Researcher: The target is dolichol-phosphate mannosyltransferase subunit 1.

Target sequence: MPPEYTVLLPTFNERENLPICIWLLEKYLRNVNYEVIVIDDASPDGTQEVAERLQKEYGEDKIILKPREGKLGLGTAYIHGLKYARGEFIILMDADLSHHPKFIPEMIELQKKENVGDSVLQQLR

Starting binder: QLKEIALFSKKELIKIVDEFYEISKKMLKKAGPKGRKELIKIFQEMNELFLQMAQEVAEKRRRQ

Modelled complex:
């Protein structure tokens, strides 16, 4: 089955944080049908090699590596990854552990309630 | 840098991207055939613009 959610995860010099970020995503999203697209901007520190190992560990269907040839900025990395996203819903996050995935389940529940509420509100308006 | 984790429907995010491209084309036109430093600055502004637009949409949804 195709994923319902795509996590867009830009990386540059995140060889140490990327495995932690992926581990946390699987921990909190275990019951969510998701994929992660890692958009690496030509990291010199071995981040792409780490991403390839994570693909083998978690599955190439779950961890998708889409590298770019240079450091082109965070905003365009998200746009680049969006082209490959299979999910109906897109999650934007950083790989530097400044954003904890434990909050994603709450965001998904709010999204589900908002979609039902939006439909009702549109009918009343 | 992204202020906080954001969740969008794919359709919503595509609309933000489309608007971003339209604004970016106008920014590039204003720059004209200028030196490399101007192009780098404009590119940095375009990256910041997309993040700001996405964050504003996410914040608007949260307040509703």
């Amino acid at each position: 089955m195709p994923p319902e959610y795509t996590v867009l995860l830009p990386t540059f010099n995140e060889r140490e944080n990327l495995p932690i970020c992926i581990w946390l995503l699987e921990k909190y999203l275990r019951n969510v049908n998701y994929e992660v697209i890692v958009i690496d901007d030509a990291s010199p520190d071995g981040t792409q090699e780490v991403a390839e190992r994570l693909q083998k560990e978690y599955g190439e269907d779950k961890i998708i590596l889409k590298p770019r040839e240079g450091k082109l900025g965070l905003g365009t990395a998200y746009i680049h990854g969006l082209k490959y996203a299979r999910g109906e819903f897109i999650i934007l996050m950083d790989a530097d552990l400044s954003h904890h995935p434990k909050f994603i389940p709450e965001m998904i529940e709010l999204q589900k309630k908002e979609n039902v509420g939006d439909s009702v509100l549109q009918q009343l308006r | 840098q992204l202020k906080e984790i954001a969740l969008f429907s794919k359709k919503e995010l595509i609309k933000i991207v489309d608007e971003f491209y339209e604004i970016s084309k106008k920014m590039l036109k204003k720059a004209g055939p200028k030196g490399r430093k101007e192009l780098i600055k404009i590119f940095q502004e375009m990256n910041e613009l997309f993040l700001q637009m996405a964050q504003e949409v996410a914040e608007k949804r949260r307040r509703q």

Modeller: All structures and binding effects here are computed, not measured.

Researcher: Binder L7, on the strand, nestles among target Y5, I91, M107, I108 and Q111. How does L7F affect recognition of the target?

Modeller: Predicted recognition suffers greatly, and no reliable bound arrangement emerges. Phenylalanine is also hydrophobic, but its rigid ring is probably too bulky for this pocket. L7 stays.

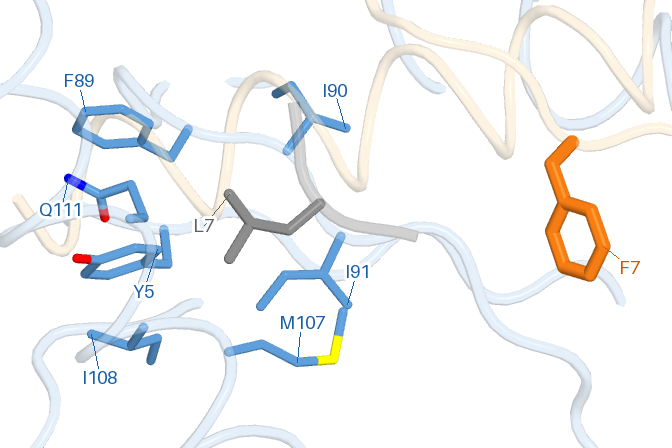
L7F overlaid on the earlier pose near target I91, M107 and I108, with the old side chain gray, the new one orange and target residues blue. Each close-up shows one of several predicted models, with close polar atoms joined by dashes; the description keeps to bonds found in a majority of the models.

Researcher: Binder R61, in the second helix, forms a salt bridge with target E114. Does R61K sacrifice binding strength?

Modeller: Yes, predicted strength falls sharply, leaving the binder's placement uncertain. Lysine keeps the positive charge, so the contacts do not readily explain such a large loss. We keep R61.

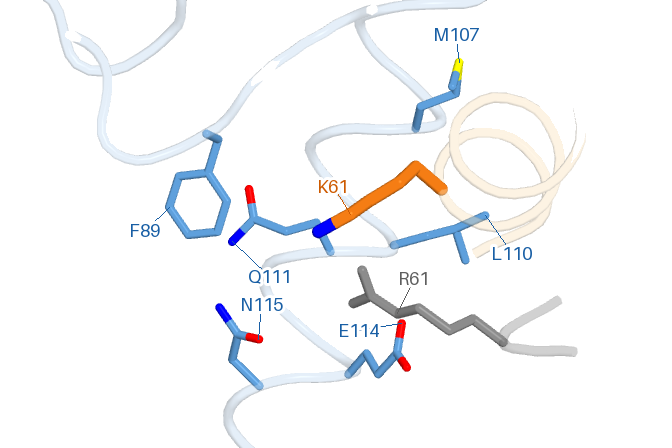
R61K overlaid on the earlier pose near target Q111 and E114.

Researcher: Binder Q1 hydrogen-bonds to target D94 and D96, A6 pairs its backbone with target L92, and A54 grazes that same leucine. Which direction does affinity move with Q1H/A6E/A54V?

Modeller: Upward, in the prediction, making this the incumbent. H1 now rests against target L74, E6 preserves the backbone pairing, and V54 reaches L92. Binder L2 trades side-chain contact with target H99 for Y78, L13 also meets L92, and K10 gains a bond to the target's G87 backbone. Fuller burial of L92 may help, but no single substitution can take the credit.

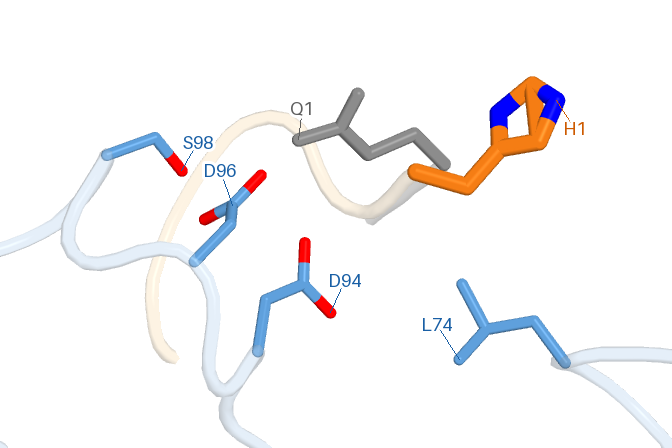
Q1H with target L74, D94, D96 and S98.

Researcher: Binder L2 contacts target Y78, L92 and D94, and I14 brushes L82. Binder N47, in the second helix, hydrogen-bonds to the target backbone at L72, G75 and T76. Is the binder improved by L2F/I14L/N47I?

Modeller: It appears not; predicted binding is far worse, with no dependable complex. Isoleucine cannot supply asparagine's side-chain hydrogen bonds, a plausible cause, although the other substitutions may contribute. The incumbent stands.

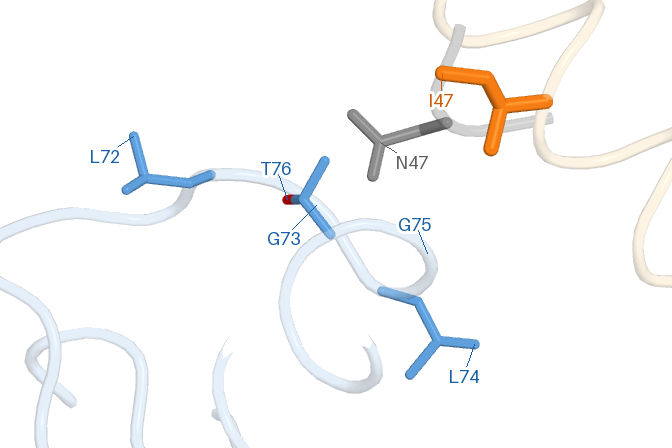
N47I overlaid on the earlier pose beside target L72 through T76.

Researcher: Binder H1 lies against target L74, and F20, in the first helix, against target I79. What does H1Q/F20L do to recognition?

Modeller: Recognition suffers in the model, so we keep neither. Q1 only skims L74, and L20 only skims I79. Despite some new contacts elsewhere, the binder loses its bonds to target G87, L72 and E114. The two rings may cover those hydrophobic residues better, but their effects cannot be separated.

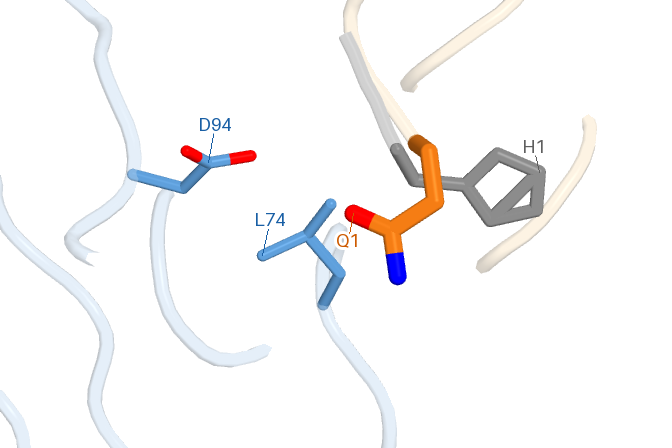
H1Q with target L74 and D94.

Researcher: Binder L13, in the first helix, sits against target L82, I90 and L92. Does L13F cost binding strength?

Modeller: No, predicted strength is about the same, and the incumbent remains. F13 meets the same residues, while binder H1 loses touch with target L74. This patch seems to have room for a ring without rewarding it.

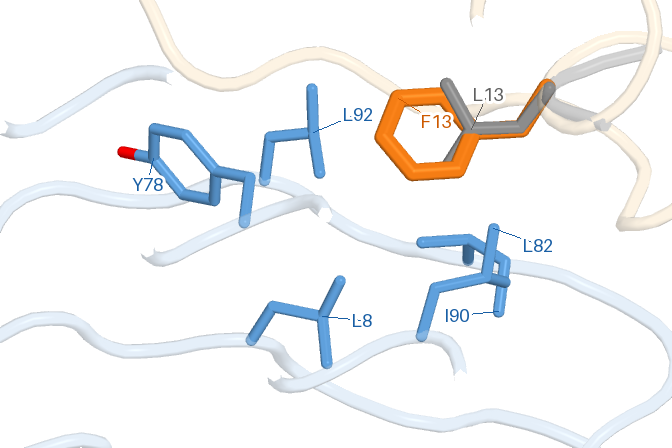
L13F with target L82, I90 and L92.

Researcher: Binder L2 contacts target Y78 and L92. In the second helix, F50 covers target G75 and I79, and L51 meets L74, G75 and Y78. Where does affinity go with L2H/F50W/L51F?

Modeller: Steeply downward, by prediction, and the design finds no convincing fit, so it is dropped. Enlarging two neighbours could crowd the target helix around G75, while histidine brings polarity to a hydrophobic contact. Any of these could be responsible.

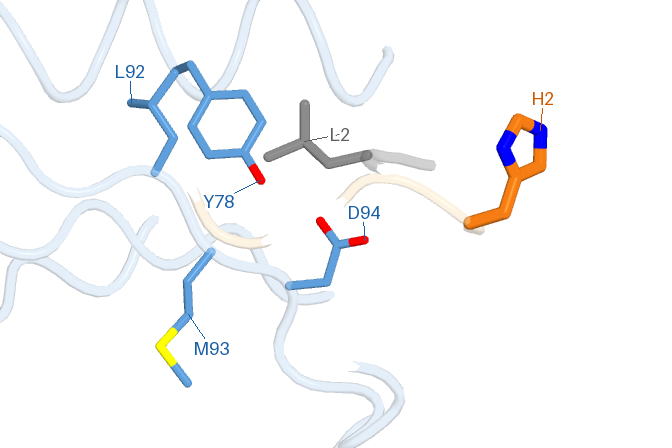
L2H overlaid on the earlier pose near target Y78, L92, M93 and D94.

Researcher: Binder E6 pairs with target L92, K10 hydrogen-bonds to the backbone of target A85, G87 and E88, and F20 touches target I79. Does E6Q/K10R/F20Y improve the binder?

Modeller: It appears not; predicted binding hardly changes, and the incumbent holds. Q6 adds side-chain contact with L92, R10 keeps the hydrogen bonds but leans on E88 instead of I90, and Y20 still covers I79. Binder R61 loses its salt bridge. The substitutions probably preserve the essential chemistry, though opposing effects could cancel.

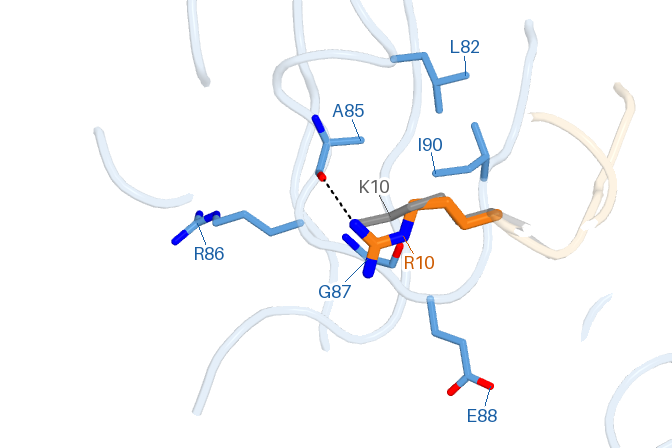
K10R with target A85, G87, E88 and I90.

Researcher: Binder E38, in the second helix, has no lasting contact with the target. How does recognition respond to E38G?

Modeller: Predicted recognition improves, and this becomes the incumbent. G38 makes no lasting contact either, and the salt bridge from binder R61 to target E114 disappears, so that bridge looks dispensable. The contacts do not explain the gain.

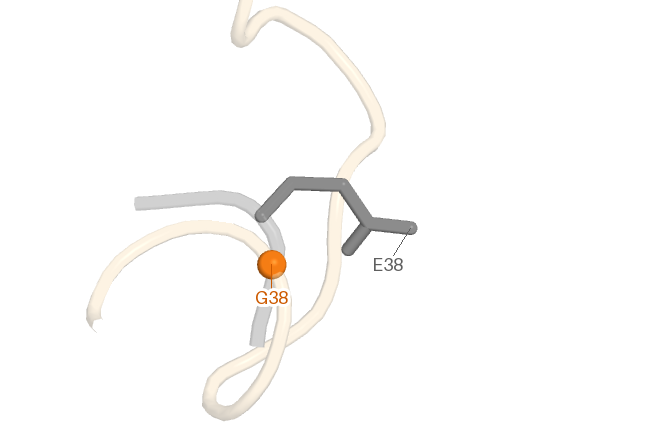
E38G, with no target residue close enough to be drawn.

Researcher: Binder F43, in the second helix, lies against target L72 and T76, and N47 bonds to the backbone of that stretch. Does F43M/N47W give up binding strength?

Modeller: Yes, a great deal is predicted to go, and no trustworthy binding mode remains. Tryptophan probably can neither fit asparagine's space nor reproduce its bonds, though losing the ring at 43 may also matter. Neither is retained.

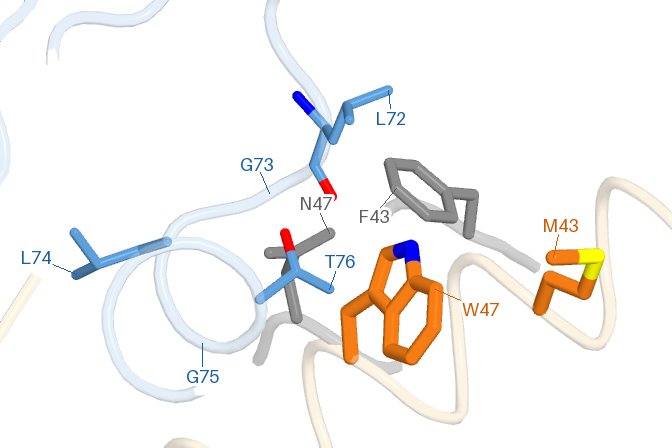
N47W and F43M with target L72 through T76.

Researcher: Again binder F43 touches target L72 and T76, while M46 has no persistent target contact. Which way does affinity move with F43W/M46L?

Modeller: Upward, as modelled, giving a new incumbent. W43 keeps contact with T76 and hydrogen-bonds to the L72 backbone, while L46 stays off the interface. Tryptophan's ring NH offers a donor that phenylalanine lacks, which may explain the gain, but leucine could also help by stabilising the helix.

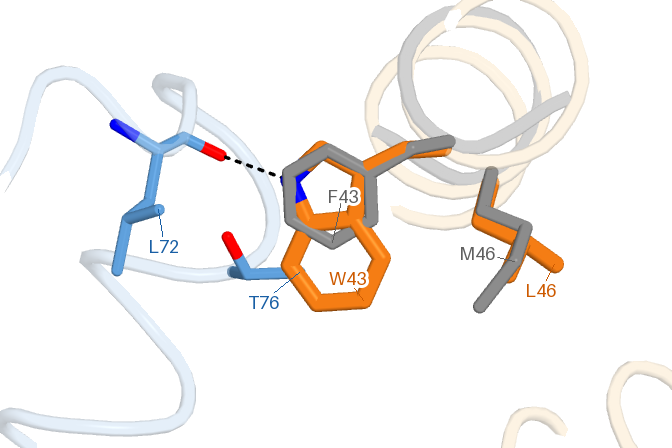
F43W and M46L with target L72 and T76.

Researcher: Binder F50 covers target G75 and I79. Is F50E an improvement?

Modeller: It appears not; predicted binding worsens drastically, and the complex is poorly defined. Glycine leaves an exposed patch on the target helix that a flat ring can cover. Glutamate likely loses that fit and puts a charge against nonpolar surface. F50 stays.

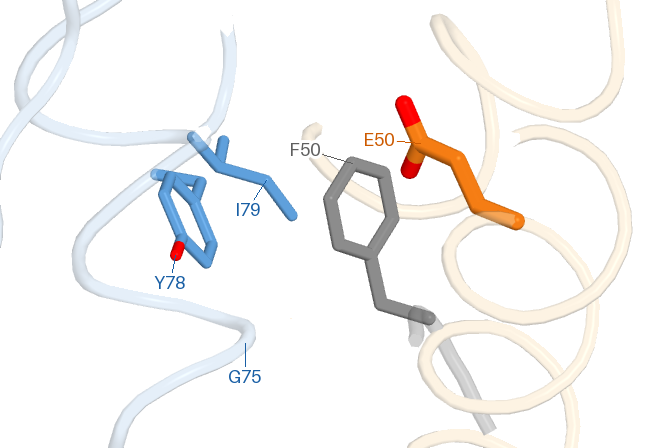
F50E overlaid on the earlier pose near target G75, Y78 and I79.

Researcher: Binder N47 now bonds to the backbone of target L72, L74, G75 and T76, and to the T76 side chain. What is the effect of N47D on recognition?

Modeller: Recognition is predicted to suffer, so N47 stays. D47 retains the other bonds but loses the one to L72. Aspartate has nearly the same shape, yet its side chain only accepts hydrogen bonds. The site seems to prefer a neutral amide that can also donate.

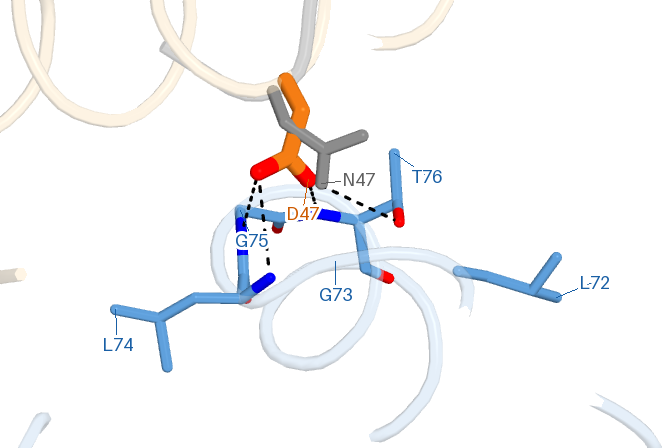
N47D with target L72 through T76.

Researcher: Binder L2 rests on target Y78 and L92, with a backbone bond to H99, and N47 holds the network just described. Does L2N/N47T sacrifice strength?

Modeller: Yes, the computed loss is large, and the incumbent stands. N2 merely brushes target S98, T47 only grazes target L72, G75 and T76, and binder H1 loses its bond to target D94. Asparagine is probably too polar for position 2, and threonine ill-shaped for the network, but their shares are unknown.

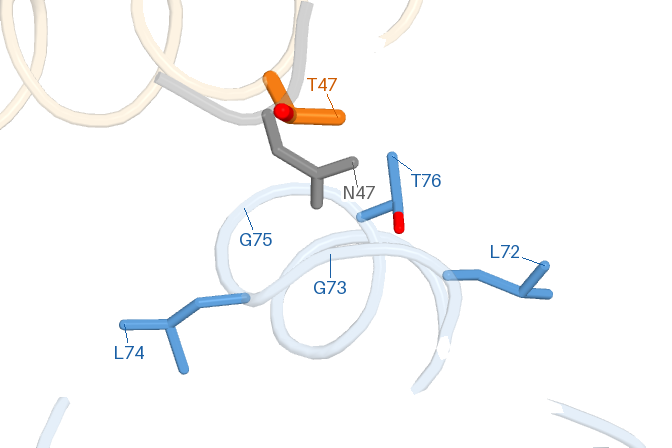
N47T with target L72 through T76.

Researcher: Binder E4 skims target L92 and H99, L7 fills the pocket by target I91, M107 and I108, and F50 covers target G75 and I79. Where does E4T/L7Y/F50V take affinity?

Modeller: Far downward, in the prediction, without a credible bound structure, so we discard it. Tyrosine may overfill the pocket, as phenylalanine seemed to, and valine may leave G75 uncovered. This design isolates neither effect.

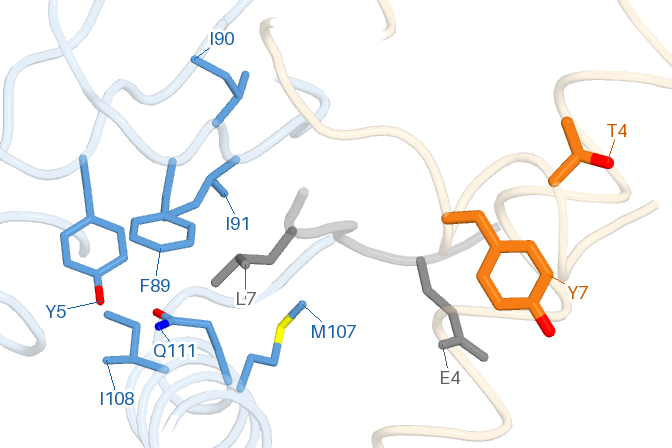
L7Y and E4T overlaid on the earlier pose near target I91, M107 and I108.

Researcher: Binder E4, in the opening loop, only lightly touches target L92 and H99. Is the binder improved by E4H?

Modeller: It appears not; predicted binding is essentially unchanged, and E4 stays. H4 makes the same glancing contacts, while binder N47 loses its bond to target L74. Position 4 seems peripheral.

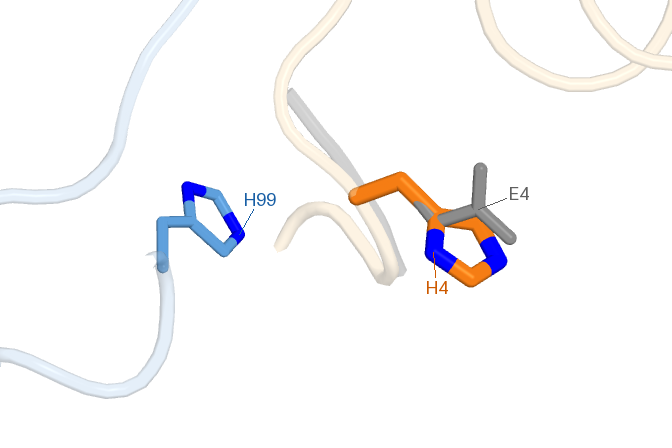
E4H with target H99.

Researcher: Which design comes out best overall?

Modeller: The one carrying Q1H/A6E/E38G/F43W/M46L/A54V. It is predicted to bind far better than the start, with a confidently modelled interface.

Final binder: HLKEIELFSKKELIKIVDEFYEISKKMLKKAGPKGRKGLIKIWQELNELFLQMVQEVAEKRRRQ

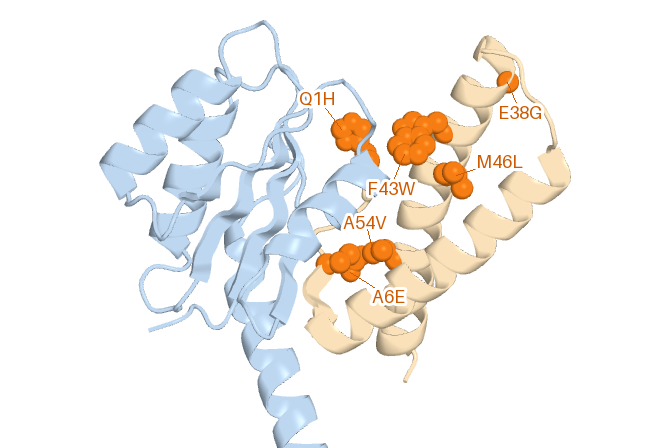
The final complex, with the target pale blue, the binder pale orange and side chains that differ from the start as orange spheres.

Researcher: What does this target want from a binder?

Modeller: The predictions favor a short strand whose backbone, at binder positions 6 and 8, pairs with target L92 and I90. Beside it, leucine suits the pocket at 7, I5 meets target M93, I104 and M107, and lysine or arginine at 10 bonds to the target loop from A85 to E88.

They also favor hydrophobic cover for target L92 and the helix from L74 to L82, supplied by binder L2, L13, V17, F20, F50, L51 and V54. Within that surface, binder 47 is best as asparagine, bonding to the target backbone, with an aromatic neighbour at 43, where the best design has tryptophan.

The predictions argue against aromatic rings at binder position 7, a negative charge at 47 or 50, and lysine at 61, though that last loss is unexplained. Replacing L2 also looks risky, although it was only tested alongside other substitutions.